User: My target is an FeS cluster biogenesis domain-containing protein: MELNIEPAAIEKITPYVQPDDRLYLDFEDGVGPFPATEITCRLDIHFRLIIVPQSYPEEGLAIYDTPLTTPLGTIWLKQGAQVYLEEQTRMQVEPTYQRLQLVGNSGILANDVQLLRIEKQTAGR

The starting antibody Fv is: VH: QVQLVQSGAEVKKPGASVKVSCKAFGYTFTSFKIHWVRQAPGQGLEWVGWIDPDSGETNYAQKFQGRVTMTRDTSISTAYMELSRLRSDDTAVYYCARASQRFDALAIWGQGTMVTVSS VL: DIQMTQSPSSVSASVGDRVTIACRASESIYVFVNWYQQRPGKAPQLLIYAATRLESGVPSRFSGSGSGTDFTLTINSLQPEDFATYYCQQGYSERSTFGGGTKLEIK

Here is the predicted structure of the unmutated complex.
């Protein structure tokens, strides 16, 4: 698949990104090393753009196995997440609430993509 | 310490080829693209191309297509740039530089290799 | 390929002055502009990445601004060591390009 990031989304993301950070497009399915988001609604599609420093531990991150080439460099997509996306997927900023969205030919695929920078691996609490 | 060390100066005749090396130290060689940038005497910086040391993939400035070949040897953490069919206006200092993974920023530069092409 | 037009080609200024250097891209490159300083006889050094971000160890008198096609490097309170040539570079497309350079000379 291709991920196209629109200008407003690039501008929203870049302030959080250092030159050698690793970027992951995560789908919150209860699998993986990153902390869970507080549950706020049922059955909604939960995508997160996770940014970690180059030094962040690699343990458990092999599940992000699909590289996406973008103007921000390579973003790693979580295995199995493609079923919720389209071959041509855009990331945009919704103008009313300034939320990151994933959009395809069928319309909005994810309405509120969280942008999250994690500096250190969280202990299991 | 992260560092790029280039091969020494070269003098060549028109029509010859030159191969410049760039050895990487202090980091994982395959994790970062290596760019090649040249500078003719008294002139500005001119981008020649890059190589991805992991895949061997390359991309060259259109001006150099067909004359430049970039390679690498991952066992010795070394990138190479070969320029063929040299002419006098290829006289320049040739730099290698490591690009950041985001923004393509060139924070680490080799010391430069002077290539002189004279008849 | 994306062309980077840099202006002025040279500027003379005194210690303590504020100097502004402009770079224009032939098409939108969003924030993917990096700025370099090159002192005579030396390799270039990264000053600013992503249009506005200061590289580690670079003095705070350097700043960058802009997005889209028009970008600016500003040096506040020029110091003697700032005598150098400055280049912008786009890191957006697969084929990077540099501006033509701005030579900063001290009066």
């Amino acid at each position: 698949m291709e991920l196209n990031i629109e200008p407003a989304a690039i501008e929203k993301i870049t302030p959080y990104v250092q030159p050698d950070d690793r970027l992951y497009l995560d789908f919150e399915d209860g699998v993986g090393p990153f902390p869970a988001t507080e549950i706020t609604c049922r059955l909604d599609i939960h995508f997160r753009l996770i940014i970690v420093p180059q030094s962040y531990p690699e343990e458990g991150l092999a599940i992000y196995d699909t590289p996406l080439t973008t103007p921000l460099g390579t973003i790693w997509l979580k295995q199995g997440a493609q079923v919720y996306l389209e071959e041509q997927t855009r990331m945009q900023v919704e103008p009313t609430y300034q939320r990151l969205q994933l959009v395809g030919n069928s319309g909005i695929l994810a309405n509120d993509v969280q942008l999250l920078r994690i500096e250190k691996q969280t202990a299991g609490r | 310490q992260v560092q790029l060390v280039q091969s020494g100066a070269e003098v060549k005749k028109p029509g010859a080829s030159v191969k410049v090396s760039c050895k990487a130290f202090g980091y994982t060689f395959t994790s970062f693209k290596i760019h090649w940038v040249r500078q003719a005497p008294g002139q500005g910086l001119e981008w020649v191309g890059w190589i991805d040391p992991d895949s061997g993939e390359t991309n060259y400035a259109q001006k150099f297509q067909g004359r430049v070949t970039m390679t690498r040897d991952t066992s010795i953490s070394t990138a190479y740039m070969e320029l063929s069919r040299l002419r006098s206006d290829d006289t320049a200092v040739y730099y290698c530089a490591r690009a950041s993974q985001r923004f393509d920023a060139l924070a680490i530069w080799g010391q430069g290799t002077m290539v002189t092409v004279s008849s | 390929d994306i062309q980077m037009t840099q202006s002025p080609s040279s500027v003379s200024a005194s210690v303590g002055d504020r100097v502004t250097i402009a770079c224009r891209a032939s098409e939108s490159i969003y924030v993917f502009v990096n700025w370099y300083q090159q002192r005579p006889g030396k390799a270039p050094q990264l000053l600013i990445y992503a249009a506005t971000r200061l590289e580690s160890g670079v003095p705070s008198r350097f700043s960058g601004s802009g997005s889209g096609t028009d970008f600016t490097l500003t040096i506040n309170s020029l110091q003697p060591e700032d005598f150098a040539t400055y280049y912008c570079q786009q890191g957006y497309s697969e084929r990077s390009t540099f501006g033509g350079g701005t030579k900063l000379e001290i009066k």

How does it sit?

Expert: All structures and outcomes here come from computation, not experiment. Numbering runs sequentially along each chain.

VH CDR-H3 lies against the target's Val17–Asp21 loop, with VH Arg98 forming a salt bridge to target Asp20. VL CDR-L1 covers the target's helical Pro7, Ile10 and Thr14 and reaches its Pro71 and Leu72.

User: Does glycine in place of VH Phe103 strengthen binding?

Expert: No, predicted binding weakens sharply. This CDR-H3 ring rests on target Thr14, Val17 and Pro19, and the variant has no reliable pose. Glycine probably costs both nonpolar contact and loop rigidity.

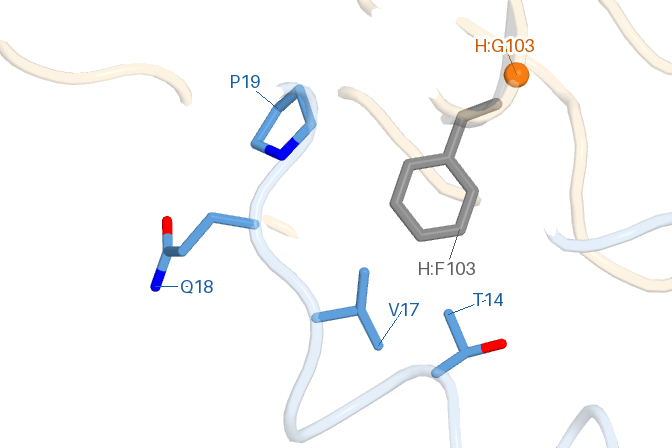
Glycine (orange) in place of VH Phe103 (gray), beside target Thr14, Val17 and Pro19 (blue). Only one of the repeated predictions is pictured each time, with dashes for its possible hydrogen bonds; the text goes by what most predictions agree on, which may be fewer bonds.

User: Verdict on threonine in place of VH Arg102, proline in place of VH Phe103 and glycine in place of VL Arg53?

Expert: Highly detrimental, as modelled. Both arginines, which hydrogen-bond to the target's backbone, disappear along with the ring. No dependable complex emerges, and the blame cannot be divided.

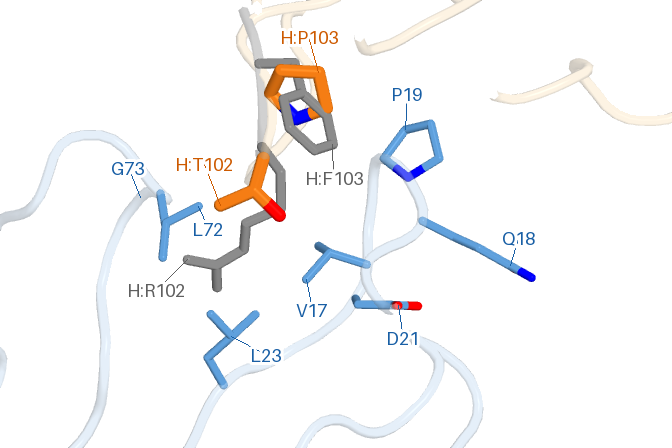
VH Thr102 and Pro103, near target Val17, Pro19 and Leu72.

User: Characterise the outcome of leucine in place of VH Gln101.

Expert: Greatly improved predicted binding, making this the baseline. The backbone hydrogen bonds to target Pro19 and Asp20 persist, and leucine adds packing against Asp20, which plausibly explains the gain.

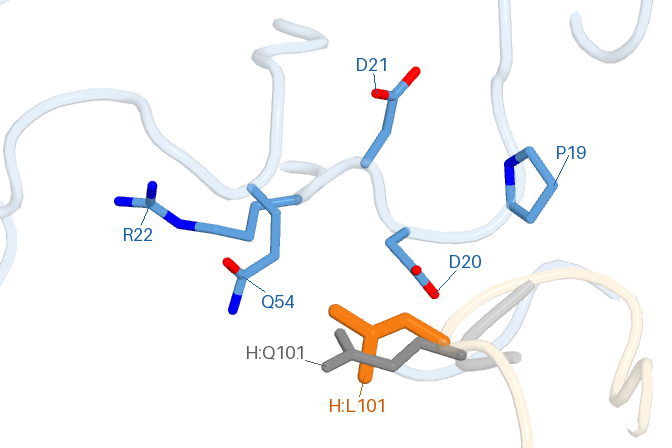
Leucine in place of VH Gln101, near target Pro19, Asp20 and Arg22.

User: Would I regret ordering tryptophan in place of VH Arg102?

Expert: Probably; computed binding gets worse. Tryptophan keeps arginine's packing against target Val17, Pro19 and Leu23 and adds Leu72 and Ile75, but loses hydrogen bonds to the backbone of Leu72 and Thr74. The rigid ring may fit too awkwardly to repay that loss.

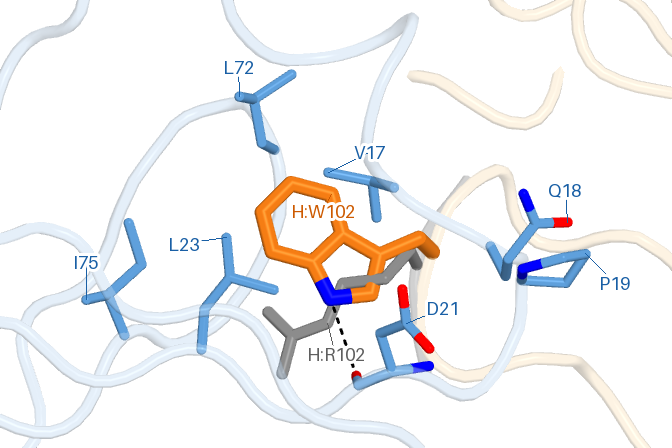
Tryptophan in place of VH Arg102, among target Val17, Leu23, Leu72 and Ile75.

User: With leucine in place of VL Val31, would binding get stronger?

Expert: No, it is expected to stay about the same, so valine remains. Valine grazes target Thr14, while leucine settles against Ile10 and Thr14, with no evident benefit.

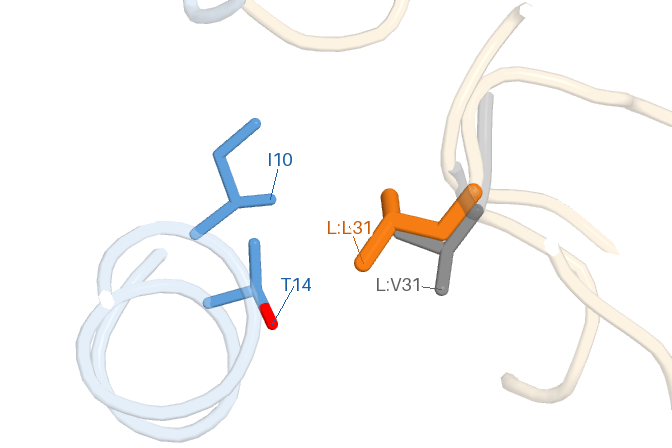
Leucine in place of VL Val31, beside target Ile10 and Thr14.

User: Does tyrosine in place of VH Phe32, with lysine in place of VH Glu57 and isoleucine in place of VL Phe32, beat the baseline?

Expert: No, modelled binding weakens. VH Tyr32 trades packing against target Gln54 for a hydrogen bond, and VH position 57 makes no lasting contact either way. VL Ile32 only skims target Ile10, Pro71 and Leu72, which phenylalanine covers, so it is the likeliest cause, though not isolated.

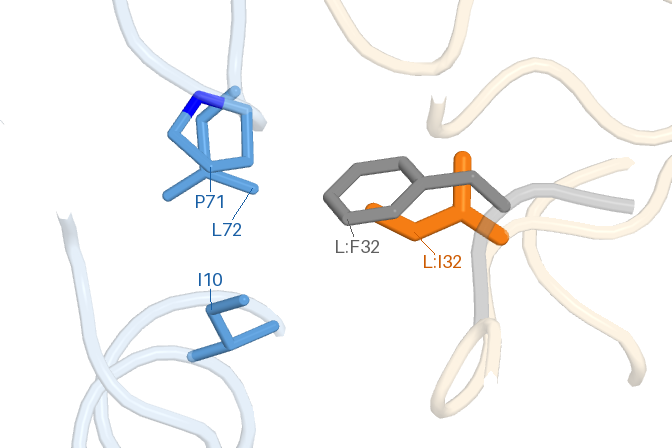
Isoleucine in place of VL Phe32, facing target Ile10, Pro71 and Leu72.

User: Verdict on lysine in place of VH Ser31, glutamate in place of VL Tyr30 and threonine in place of VL Gly91?

Expert: Predicted to be beneficial, and all three enter the baseline. VL Glu30 keeps target Pro7 but releases Ile10; the other two make little or no contact. Elsewhere, VH Phe103 shifts from target Pro19 to Leu72, VL Arg53 engages target Pro15, and VL Tyr92 leaves target Pro71. The benefit may come from this resettling.

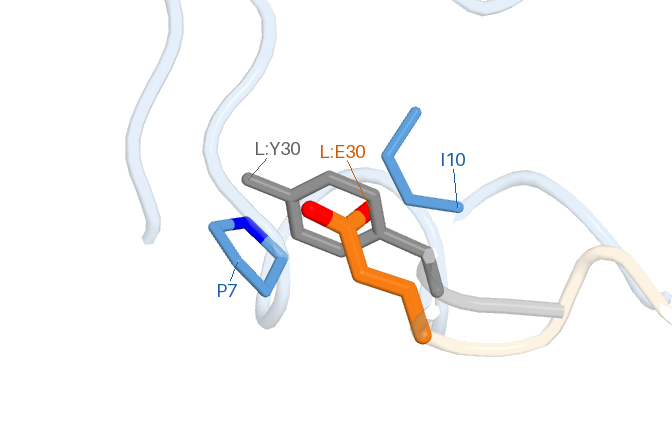
Glutamate in place of VL Tyr30, beside target Pro7 and Ile10.

User: Characterise putting serine back in place of VH Lys31.

Expert: Essentially unchanged predicted binding, so the baseline keeps lysine. It merely brushes target Gln54, and serine makes no steady contact, suggesting lysine contributes little.

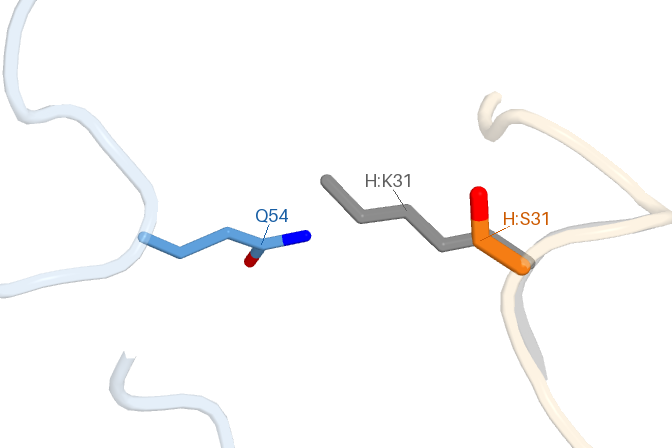
Serine in place of VH Lys31, near target Gln54.

User: Would I regret combining that serine swap with leucine in place of VH Arg102 and lysine in place of VL Arg53?

Expert: No, computed binding improves, and this variant becomes the baseline. VH Leu102 gives up arginine's hydrogen bonds to the backbone of target Asp21, Leu72 and Thr74, but nestles among Val17, Pro19, Asp21, Leu23 and Leu72. VL Lys53 loses arginine's hydrogen bonds too. Meanwhile, VH Phe103 gains a backbone hydrogen bond with target Leu72, and VL Tyr92 regains target Pro71. Leucine plausibly suits this largely nonpolar pocket, though its effect is not isolated.

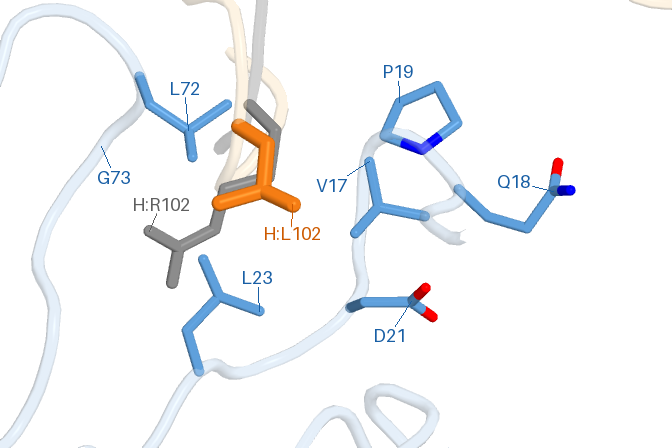
Leucine in place of VH Arg102, among target Val17, Pro19, Leu23 and Leu72.

User: With valine in place of VH Phe32, glutamine in place of VH Leu102 and isoleucine in place of VL Tyr49, would binding get stronger?

Expert: No, it is expected to weaken greatly. VH Val32 loses the ring's packing against target Asp20 and Gln54, while VL Ile49 still meets target Pro19. VH Gln102 hydrogen-bonds to the target's backbone but loses Pro19 and Leu23, and its two neighbours each lose a backbone hydrogen bond. The new polar contacts apparently cannot offset the looser fit.

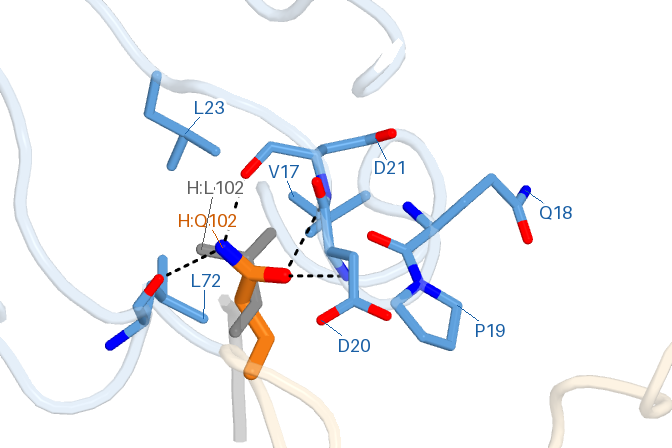
Glutamine in place of VH Leu102, near target Val17, Asp20, Asp21 and Leu72.

User: Does methionine in place of VH Ser100, with glutamate in place of VH Leu102 and threonine in place of VL Glu94, strengthen binding?

Expert: No, predicted binding falls steeply, with no trustworthy pose. Glutamate may bury a charge in leucine's pocket, and methionine may crowd target Pro19, where serine sits. VL Glu94 only grazes target Thr69 in the baseline.

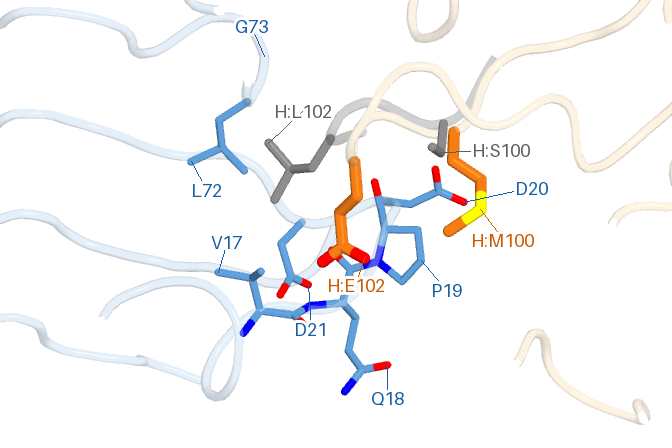
VH Glu102 and Met100, laid onto the baseline's pose near target Pro19, Asp20 and Asp21.

User: Verdict on proline in place of VH Leu101?

Expert: Neutral, as modelled, so leucine stays. Proline still presses against target Asp20 but loses the Arg22 contact and both backbone hydrogen bonds. The contacts do not explain the tie; perhaps a stiffer loop compensates.

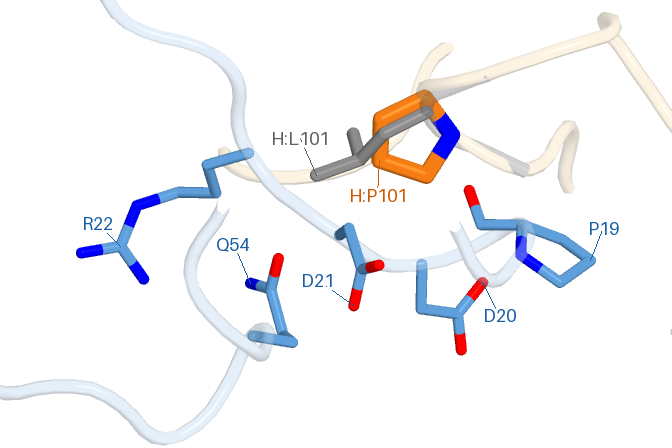
Proline in place of VH Leu101, near target Pro19, Asp20 and Arg22.

User: Characterise histidine in place of VH Leu102, tyrosine in place of VH Phe103 and arginine in place of VL Lys53.

Expert: Severely impaired predicted binding. All three gain hydrogen bonds to the target's backbone, yet both VH positions stop packing against target Leu72, and position 103 loses its backbone bond there. VH Phe32 and VL Tyr92 also shed contacts. Nonpolar fit around Leu72 may matter more than added hydrogen bonds.

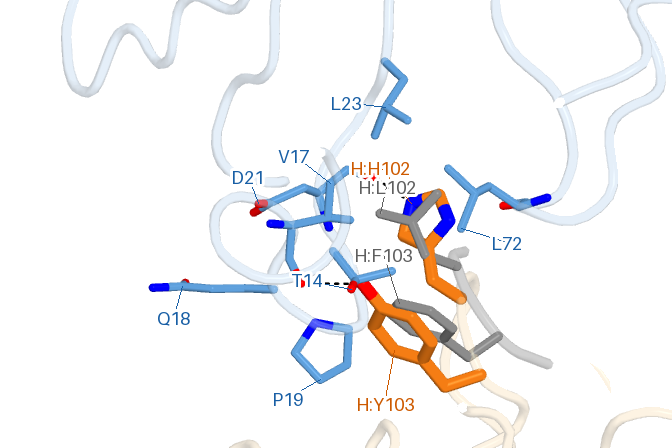
VH His102 and Tyr103, near target Thr14, Val17, Pro19 and Leu72.

User: Would I regret threonine in place of VH Arg98, valine in place of VH Ser100 and leucine in place of VL Glu94?

Expert: Probably; computed binding gets far worse, and the pose is uncertain. Threonine cannot reproduce the salt bridge to target Asp20, and branched valine may crowd Pro19, but no swap is tested alone.

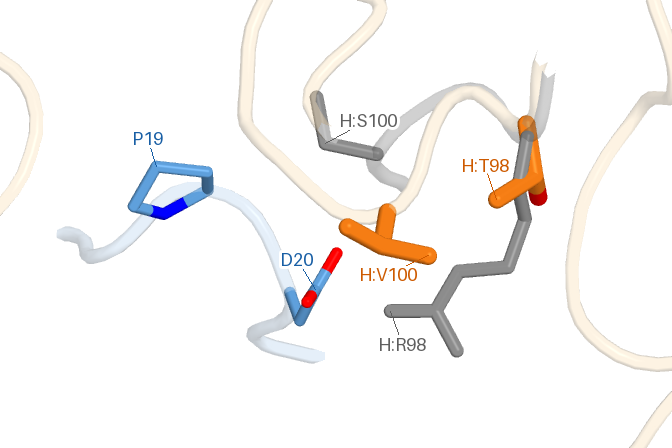
VH Val100 and Thr98, laid onto the baseline's pose beside target Pro19 and Asp20.

User: Which variant comes out best?

Expert: The one with VH Leu101 and Leu102 plus VL Glu30, Lys53 and Thr91, predicted to bind far better than the start: VH: QVQLVQSGAEVKKPGASVKVSCKAFGYTFTSFKIHWVRQAPGQGLEWVGWIDPDSGETNYAQKFQGRVTMTRDTSISTAYMELSRLRSDDTAVYYCARASLLFDALAIWGQGTMVTVSS VL: DIQMTQSPSSVSASVGDRVTIACRASESIEVFVNWYQQRPGKAPQLLIYAATKLESGVPSRFSGSGSGTDFTLTINSLQPEDFATYYCQQTYSERSTFGGGTKLEIK

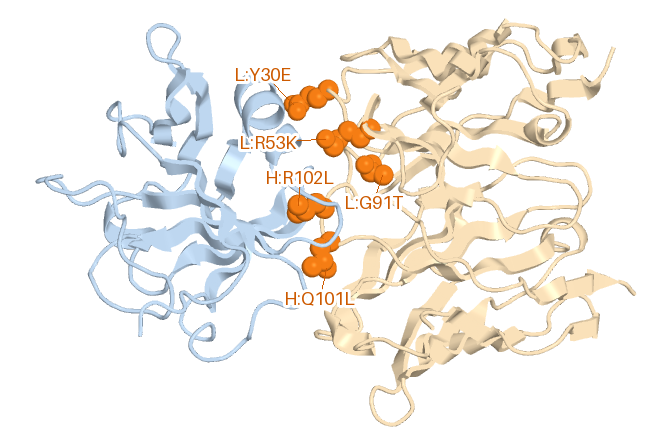
The final complex, with the target pale blue, the binder pale orange and changed side chains as orange spheres.

User: What does this target want from a binder?

Expert: The predictions favor a CDR-H3 that combines backbone hydrogen bonds with nonpolar packing around target Pro19 and Leu72. In VH, that means arginine at 98 for target Asp20, a small residue at 100, leucine or proline at 101, leucine at 102 and phenylalanine at 103. Phenylalanine at position 32 of each chain supports the flanks.

They disfavor glycine at VH 103 and tryptophan at VH 102. Less certainly, because the swaps come in groups, they argue against glutamate, glutamine, histidine or threonine at VH 102, enlarging VH Ser100, removing the salt bridge, or shrinking either flanking ring.